# Nanobody edits against an acyl-CoA thioesterase-like HotDog domain

The target is an acyl-CoA thioesterase-like N-terminal HotDog domain-containing protein from Pseudomonadota.

Target sequence: MTDENVRDEFHYLLKSSPFAAWLGIRVLNIANGLETVLPFQEKNLGNIHIRSLHGGIISSAMECSAGLLASQLHNQTSLQKPASIFVSYLRSTKDTALNIQATPTKLGNRLSFFKVDAWQEKRDELVATAIITFRRPSEGIIE

Starting nanobody (both chains are numbered sequentially): DVQLQASGGGSVQAGGSLRLSCVASQNTSQLPMMGWYRQVPGSQRERVALIYGDLPYEAGSVEGRFTISRDNAKNSIYLQMNNLKPEDSAVYYCRAFNNKSYWGQGTQVTVSS

Predicted starting complex, target first:
Amino acid sequence: MTDENVRDEFHYLLKSSPFAAWLGIRVLNIANGLETVLPFQEKNLGNIHIRSLHGGIISSAMECSAGLLASQLHNQTSLQKPASIFVSYLRSTKDTALNIQATPTKLGNRLSFFKVDAWQEKRDELVATAIITFRRPSEGIIE
Amino acid sequence: DVQLQASGGGSVQAGGSLRLSCVASQNTSQLPMMGWYRQVPGSQRERVALIYGDLPYEAGSVEGRFTISRDNAKNSIYLQMNNLKPEDSAVYYCRAFNNKSYWGQGTQVTVSS
């Protein structure tokens, strides 16, 4: 791997998934976990009256963000799908961007574990949090 | 920008051990992702180990033989290489990830049968 720009590696992974591309997640920072943002779009609304984000959009954005980091740490060229997702919705959302931070908590022999936090205006007022796991990819043909 | 200096390469017989060191010019507590890569002439660099914070991840091809570690007090990461094989012969590079990727100078490892 000769790429000197780490953000390009994540952008390549995003392009490998039509769903992630459709969501429109943007990578912001890797110095403190993986920080991403889902810009607001009208398609993200789950309730058109109160204009809150759809729960499925929130969980999908969190999944894709954790998948980006997992794929990078697992040295994959395409976006990994999770083995499990556990999401807690903590606060109602607004029709604004969703900020997301994914952090690895364990890189195991079989599973890797990620804590994922999502917020809108204030980092300490989370709208959702998740634990997402990914299988360690098989390296069956190494030799 | 971050400057990385790798050292510790050399020539050893198969079955031997080497310890590579990589010293960074800035505080490595601010470089959560760091790793070791190796390259044989004519091939792409391959990752042999990554460390995120204190979470190590070694490639399957070196599992059980190589161990990556971090010492932020010395602004360094290390690669302990045991039970070396001729196929481990390569130039080894350290890498640090911030919003940009930084590479150290290579250090040659040569394992003779």

All structures and outcomes here are computed predictions, with no binding measurements behind them.

## 1. P32T

With P32T in CDR1, the modelled interaction stays about the same, so the starting design remains the reference, the best design so far. Proline rests against target A31, whereas threonine hydrogen-bonds to that residue's backbone. Either way of meeting this loop seems acceptable.

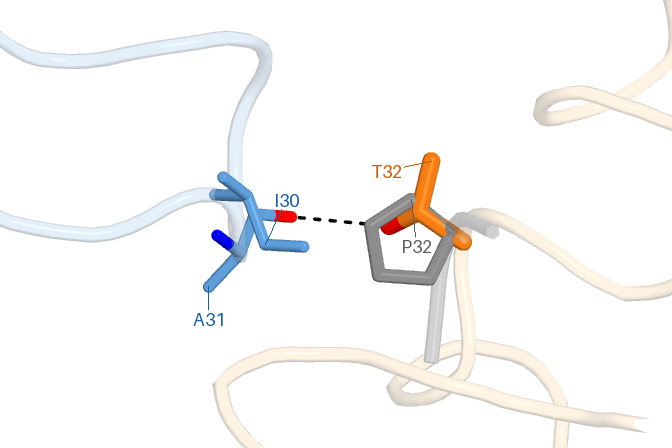
P32T beside target I30 and A31, with the old side chain gray, the new one orange and target residues blue. Throughout, dashed lines are the polar contacts of just the one model drawn; the description keeps to bonds found in a majority of the models.

## 2. R95M

R95M, in CDR3, weakens the modelled interaction. Arginine forms a salt bridge with E9 on a target helix, while methionine holds no steady contact. Methionine is also long and flexible, so the missing charge is the likely cause.

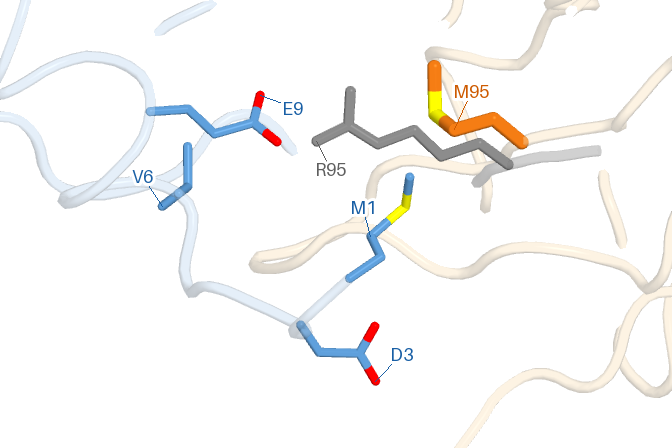
R95M with target M1, D3, V6 and E9.

## 3. N98Y

The modelled interaction also gets weaker with N98Y in CDR3. Asparagine only grazes target V6, I30 and A31, and the larger tyrosine merely brushes V6 and I30. Neighbouring binder N99 loses its hydrogen bond to the target I30 backbone, but these shifts do not clearly explain the result.

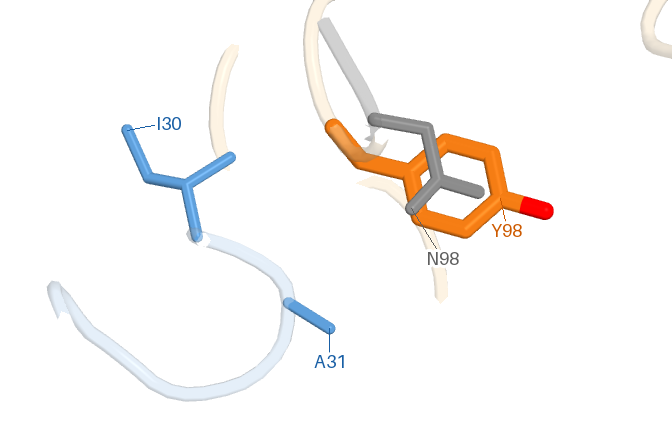
N98Y near target I30 and A31.

## 4. Y52D

Y52D in CDR2 makes the modelled interaction much weaker. Tyrosine hydrogen-bonds to the backbone of target G33 and lies against P104, whereas the mutant has no reliable binding pose. A short, charged side chain probably suits this largely nonpolar spot poorly.

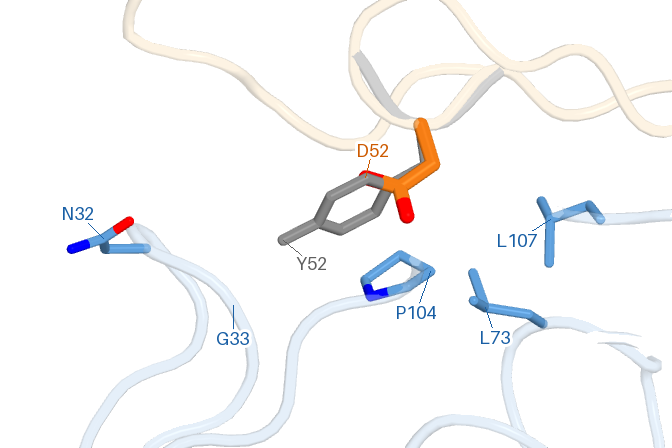
Y52D laid onto the reference pose, with target N32, G33, L73, P104 and L107.

## 5. N99L

Changing CDR3 by N99L leaves the modelled interaction essentially unchanged, and the edit is not kept. Asparagine touches target N29 and hydrogen-bonds to the I30 backbone. Leucine gives up that bond but keeps N29, reaches R7 and makes a backbone-to-backbone bond with V6, which may compensate.

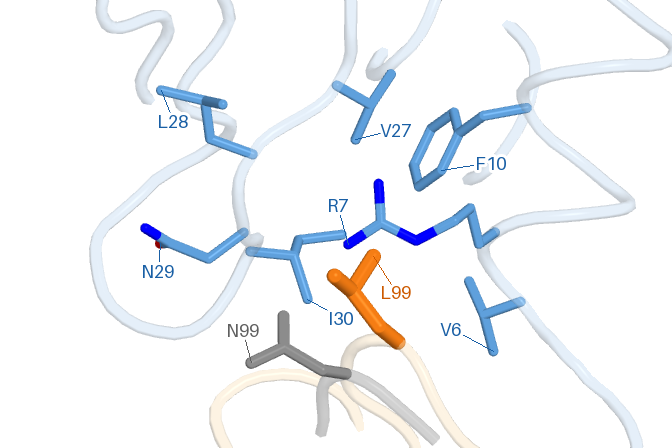
N99L among target V6, R7, N29 and I30.

## 6. L55G

For L55G in CDR2, the modelled interaction is far weaker. Leucine lies along the target strand at P104, T105, K106 and L107, while glycine makes no lasting contact. Binder Y57 and E58 also lose their hydrogen bonds to target R136, suggesting that leucine helps seat this whole stretch.

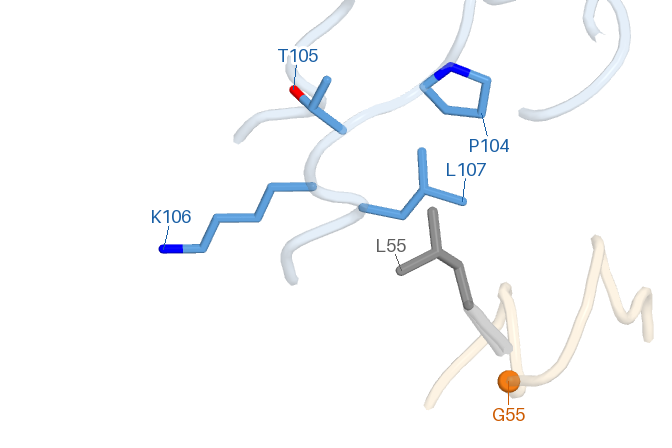
L55G beside target P104, T105, K106 and L107.

## 7. Y52M

Y52M gives a weaker modelled interaction, though the drop is smaller than with aspartate. Methionine contacts target G33, L69, L73 and P104 but lacks tyrosine's hydrogen bond to G33, and binder Y57 loses touch with target L107. Nonpolar bulk appears to replace only part of what tyrosine offers.

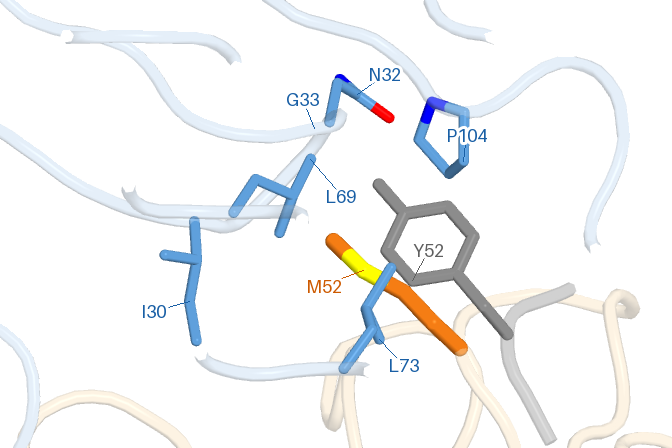
Y52M with target G33, L69, L73 and P104.

## 8. R95L

With R95L, the modelled interaction weakens. Like methionine, leucine loses the salt bridge to target E9 and finds no stable partner. Binder S101 also loses its backbone bond to target E4. Both neutral replacements point to a need for positive charge here.

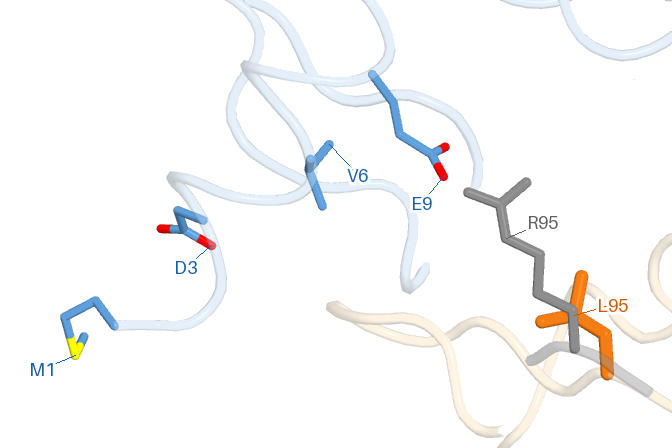
R95L near target M1, D3, V6 and E9.

## 9. S101D

S101D in CDR3 makes no real difference to the modelled interaction and is not carried forward. Serine touches target E4 and shares a backbone hydrogen bond with it, while aspartate touches M1 instead. Binder K100 picks up target T2, so the target's N-terminal tail seems to allow alternative arrangements.

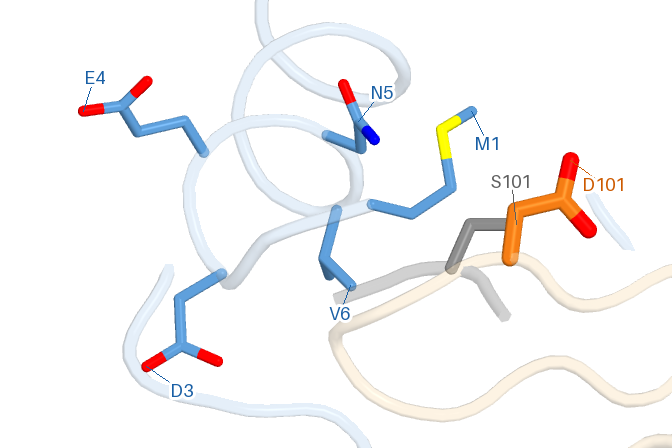
S101D alongside target M1, D3, E4, N5 and V6.

## 10. L55I

The modelled interaction becomes much weaker with L55I. Leucine's fit along target P104 to L107 gives way to a complex with no dependable pose. Isoleucine is just as large and similarly hydrophobic, so its branching next to the backbone may be the problem, although there are no contacts to confirm this.

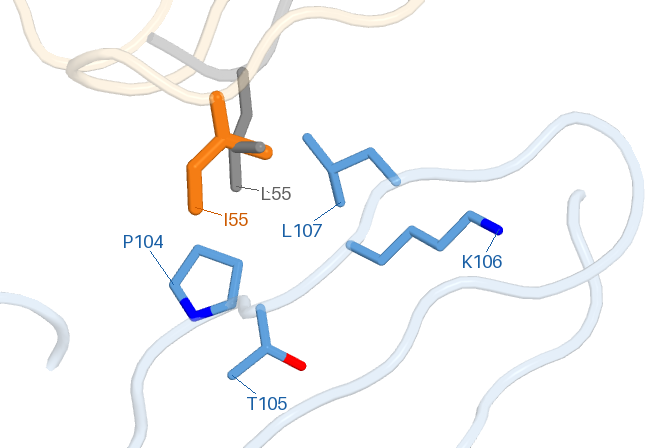
L55I with target P104, T105, K106 and L107.

## 11. L55Y

L55Y weakens the modelled interaction, less severely than glycine or isoleucine. Tyrosine keeps target L107 but loses P104, T105 and K106. The hydroxyl-bearing ring apparently cannot settle along the strand as leucine does.

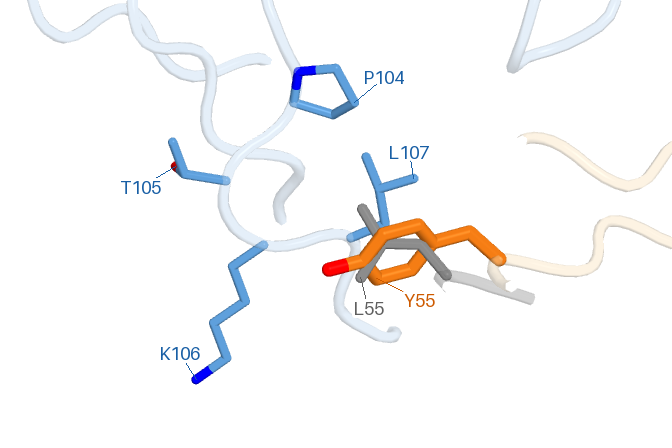
L55Y next to target P104, T105, K106 and L107.

## 12. Y52N

Y52N leaves the modelled interaction far weaker. No trustworthy pose emerges to replace tyrosine's hold on target G33 and P104. Since asparagine is neutral, charge alone is unlikely to explain the aspartate result. Both are probably too short and polar for this site.

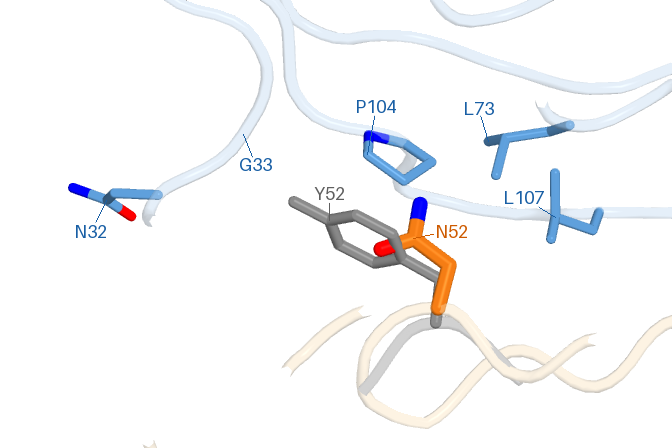
Y52N overlaid on the reference pose, with target N32, G33, L73, P104 and L107.

## 13. Y57I

With Y57I in CDR2, the modelled interaction gets stronger, and this mutant becomes the reference. Tyrosine contacts target H74, L107 and R136, and hydrogen-bonds to R136. Isoleucine keeps only the packing against H74 and R136. A compact side chain may fit more comfortably, but the contacts themselves do not explain the gain.

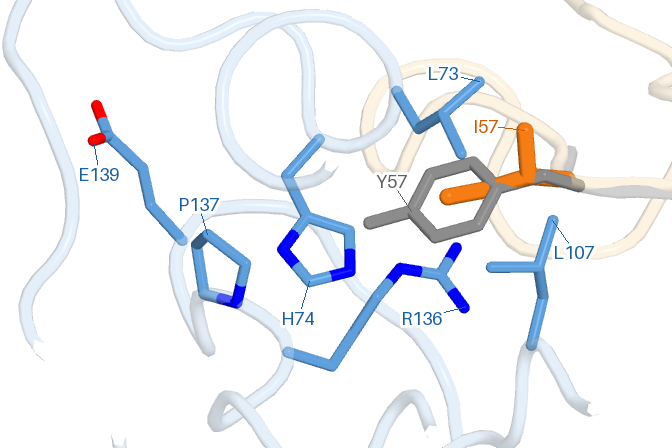
Y57I among target H74, L107 and R136.

## 14. L55F

Adding L55F leaves the modelled interaction roughly level, so leucine stays. Phenylalanine touches target P104, T105 and L107, just as leucine does in the current reference. A ring can therefore fit. Tyrosine's hydroxyl may have been its drawback, though that edit was made before Y57I.

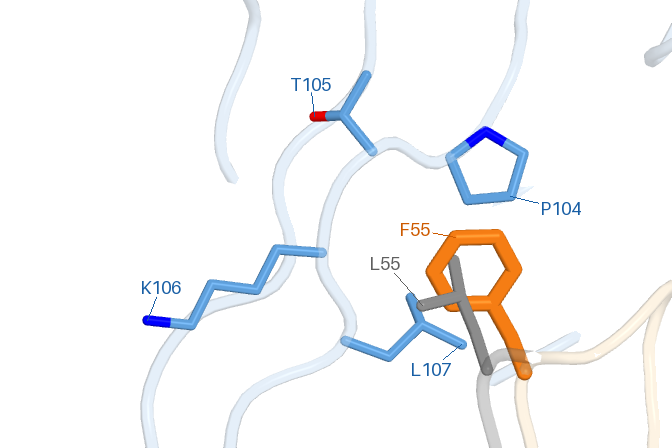
L55F against target P104, T105, K106 and L107.

## 15. G53L

G53L in CDR2 strengthens the modelled interaction and joins Y57I in the reference. Glycine has no steady contact, and leucine only skims target A31, N32, G33, T103 and P104. Binder P32 and Y52 now touch target I30, and Y52 bonds to its backbone, while binder N99 loses its own bond there and I57 leaves target H74. The benefit may be indirect, but L55F produces similar shifts without a gain, so the cause is uncertain.

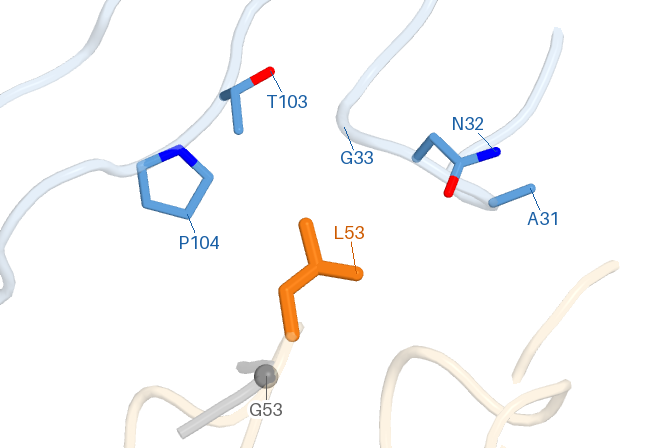
G53L near target A31, N32, G33, T103 and P104.

## 16. L50F

A much weaker modelled interaction follows from L50F in CDR2. Both side chains rest on L73 in a target helix, but with phenylalanine, binder P32 and Y52 lose target I30, including Y52's hydrogen bond. The larger ring plausibly pushes its neighbours out of place.

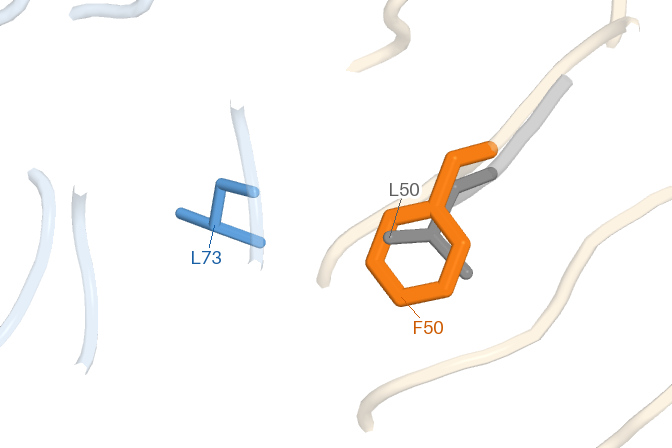
L50F against target L73.

## 17. F97A

F97A in CDR3 makes the modelled interaction stronger and is kept. Phenylalanine contacts target N5, V6, E9 and I30, whereas alanine touches only V6. Meanwhile, binder Y93 reaches target M1, and binder R95 adds a hydrogen bond to the target E4 backbone. Removing the ring may let the target's tail settle closer.

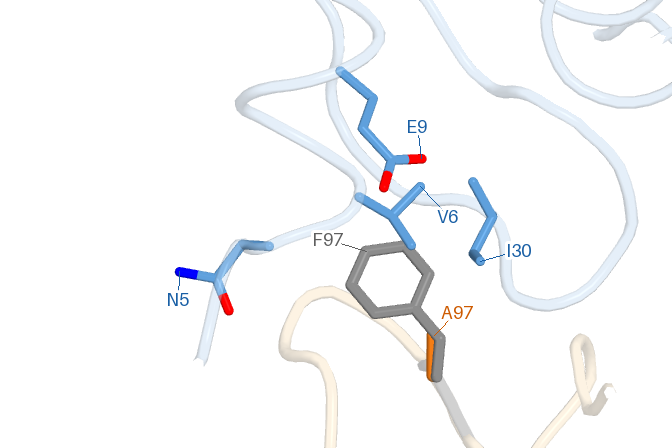
F97A with target N5, V6, E9 and I30.

## The resulting design

The best design overall combines G53L, Y57I and F97A. Its modelled interaction is much stronger than the starting design's, and its interface is predicted with confidence.

Final sequence: DVQLQASGGGSVQAGGSLRLSCVASQNTSQLPMMGWYRQVPGSQRERVALIYLDLPIEAGSVEGRFTISRDNAKNSIYLQMNNLKPEDSAVYYCRAANNKSYWGQGTQVTVSS

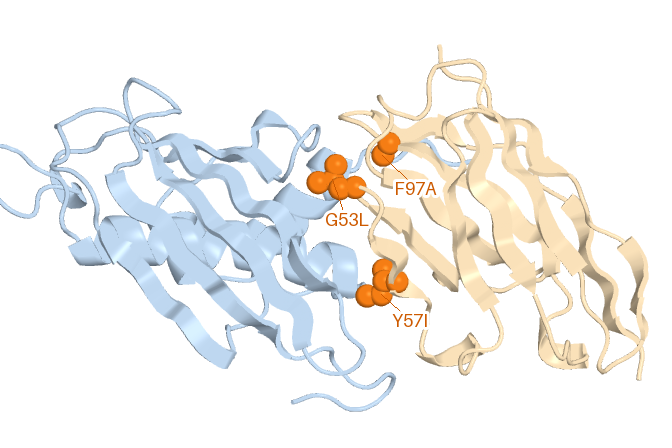
The whole final complex, with the target pale blue, the binder pale orange and the changed side chains as orange spheres.

## What this target wants from a binder

The predictions place much of the interface on CDR2. They favor tyrosine at binder position 52, where it packs among target I30, G33, L69, L73 and P104 and bonds to the I30 and G33 backbone. At binder 55, they favor leucine or phenylalanine along the target's P104 to L107 strand. Leucine is preferred at binder 50, against target L73, and at 53, beside target N32, as is isoleucine at 57, against target R136.

In CDR3, the predictions favor arginine at 95 to pair with target E9, and a small side chain at 97, next to target V6. Binder positions 32, 99 and 101 each tolerate the one alternative tried. Binder R47, E58 and G60 also form hydrogen bonds with the target, but their importance is untested.

The predictions argue most strongly against short polar residues at binder 52, glycine or isoleucine at 55, and phenylalanine at 50. They also disfavor methionine at 52, tyrosine at 55 or 98, and neutral hydrophobic residues at 95. Overall, they favor fit over bulk, since the smaller side chains at 57 and 97 improve the modelled interaction while touching less of the target.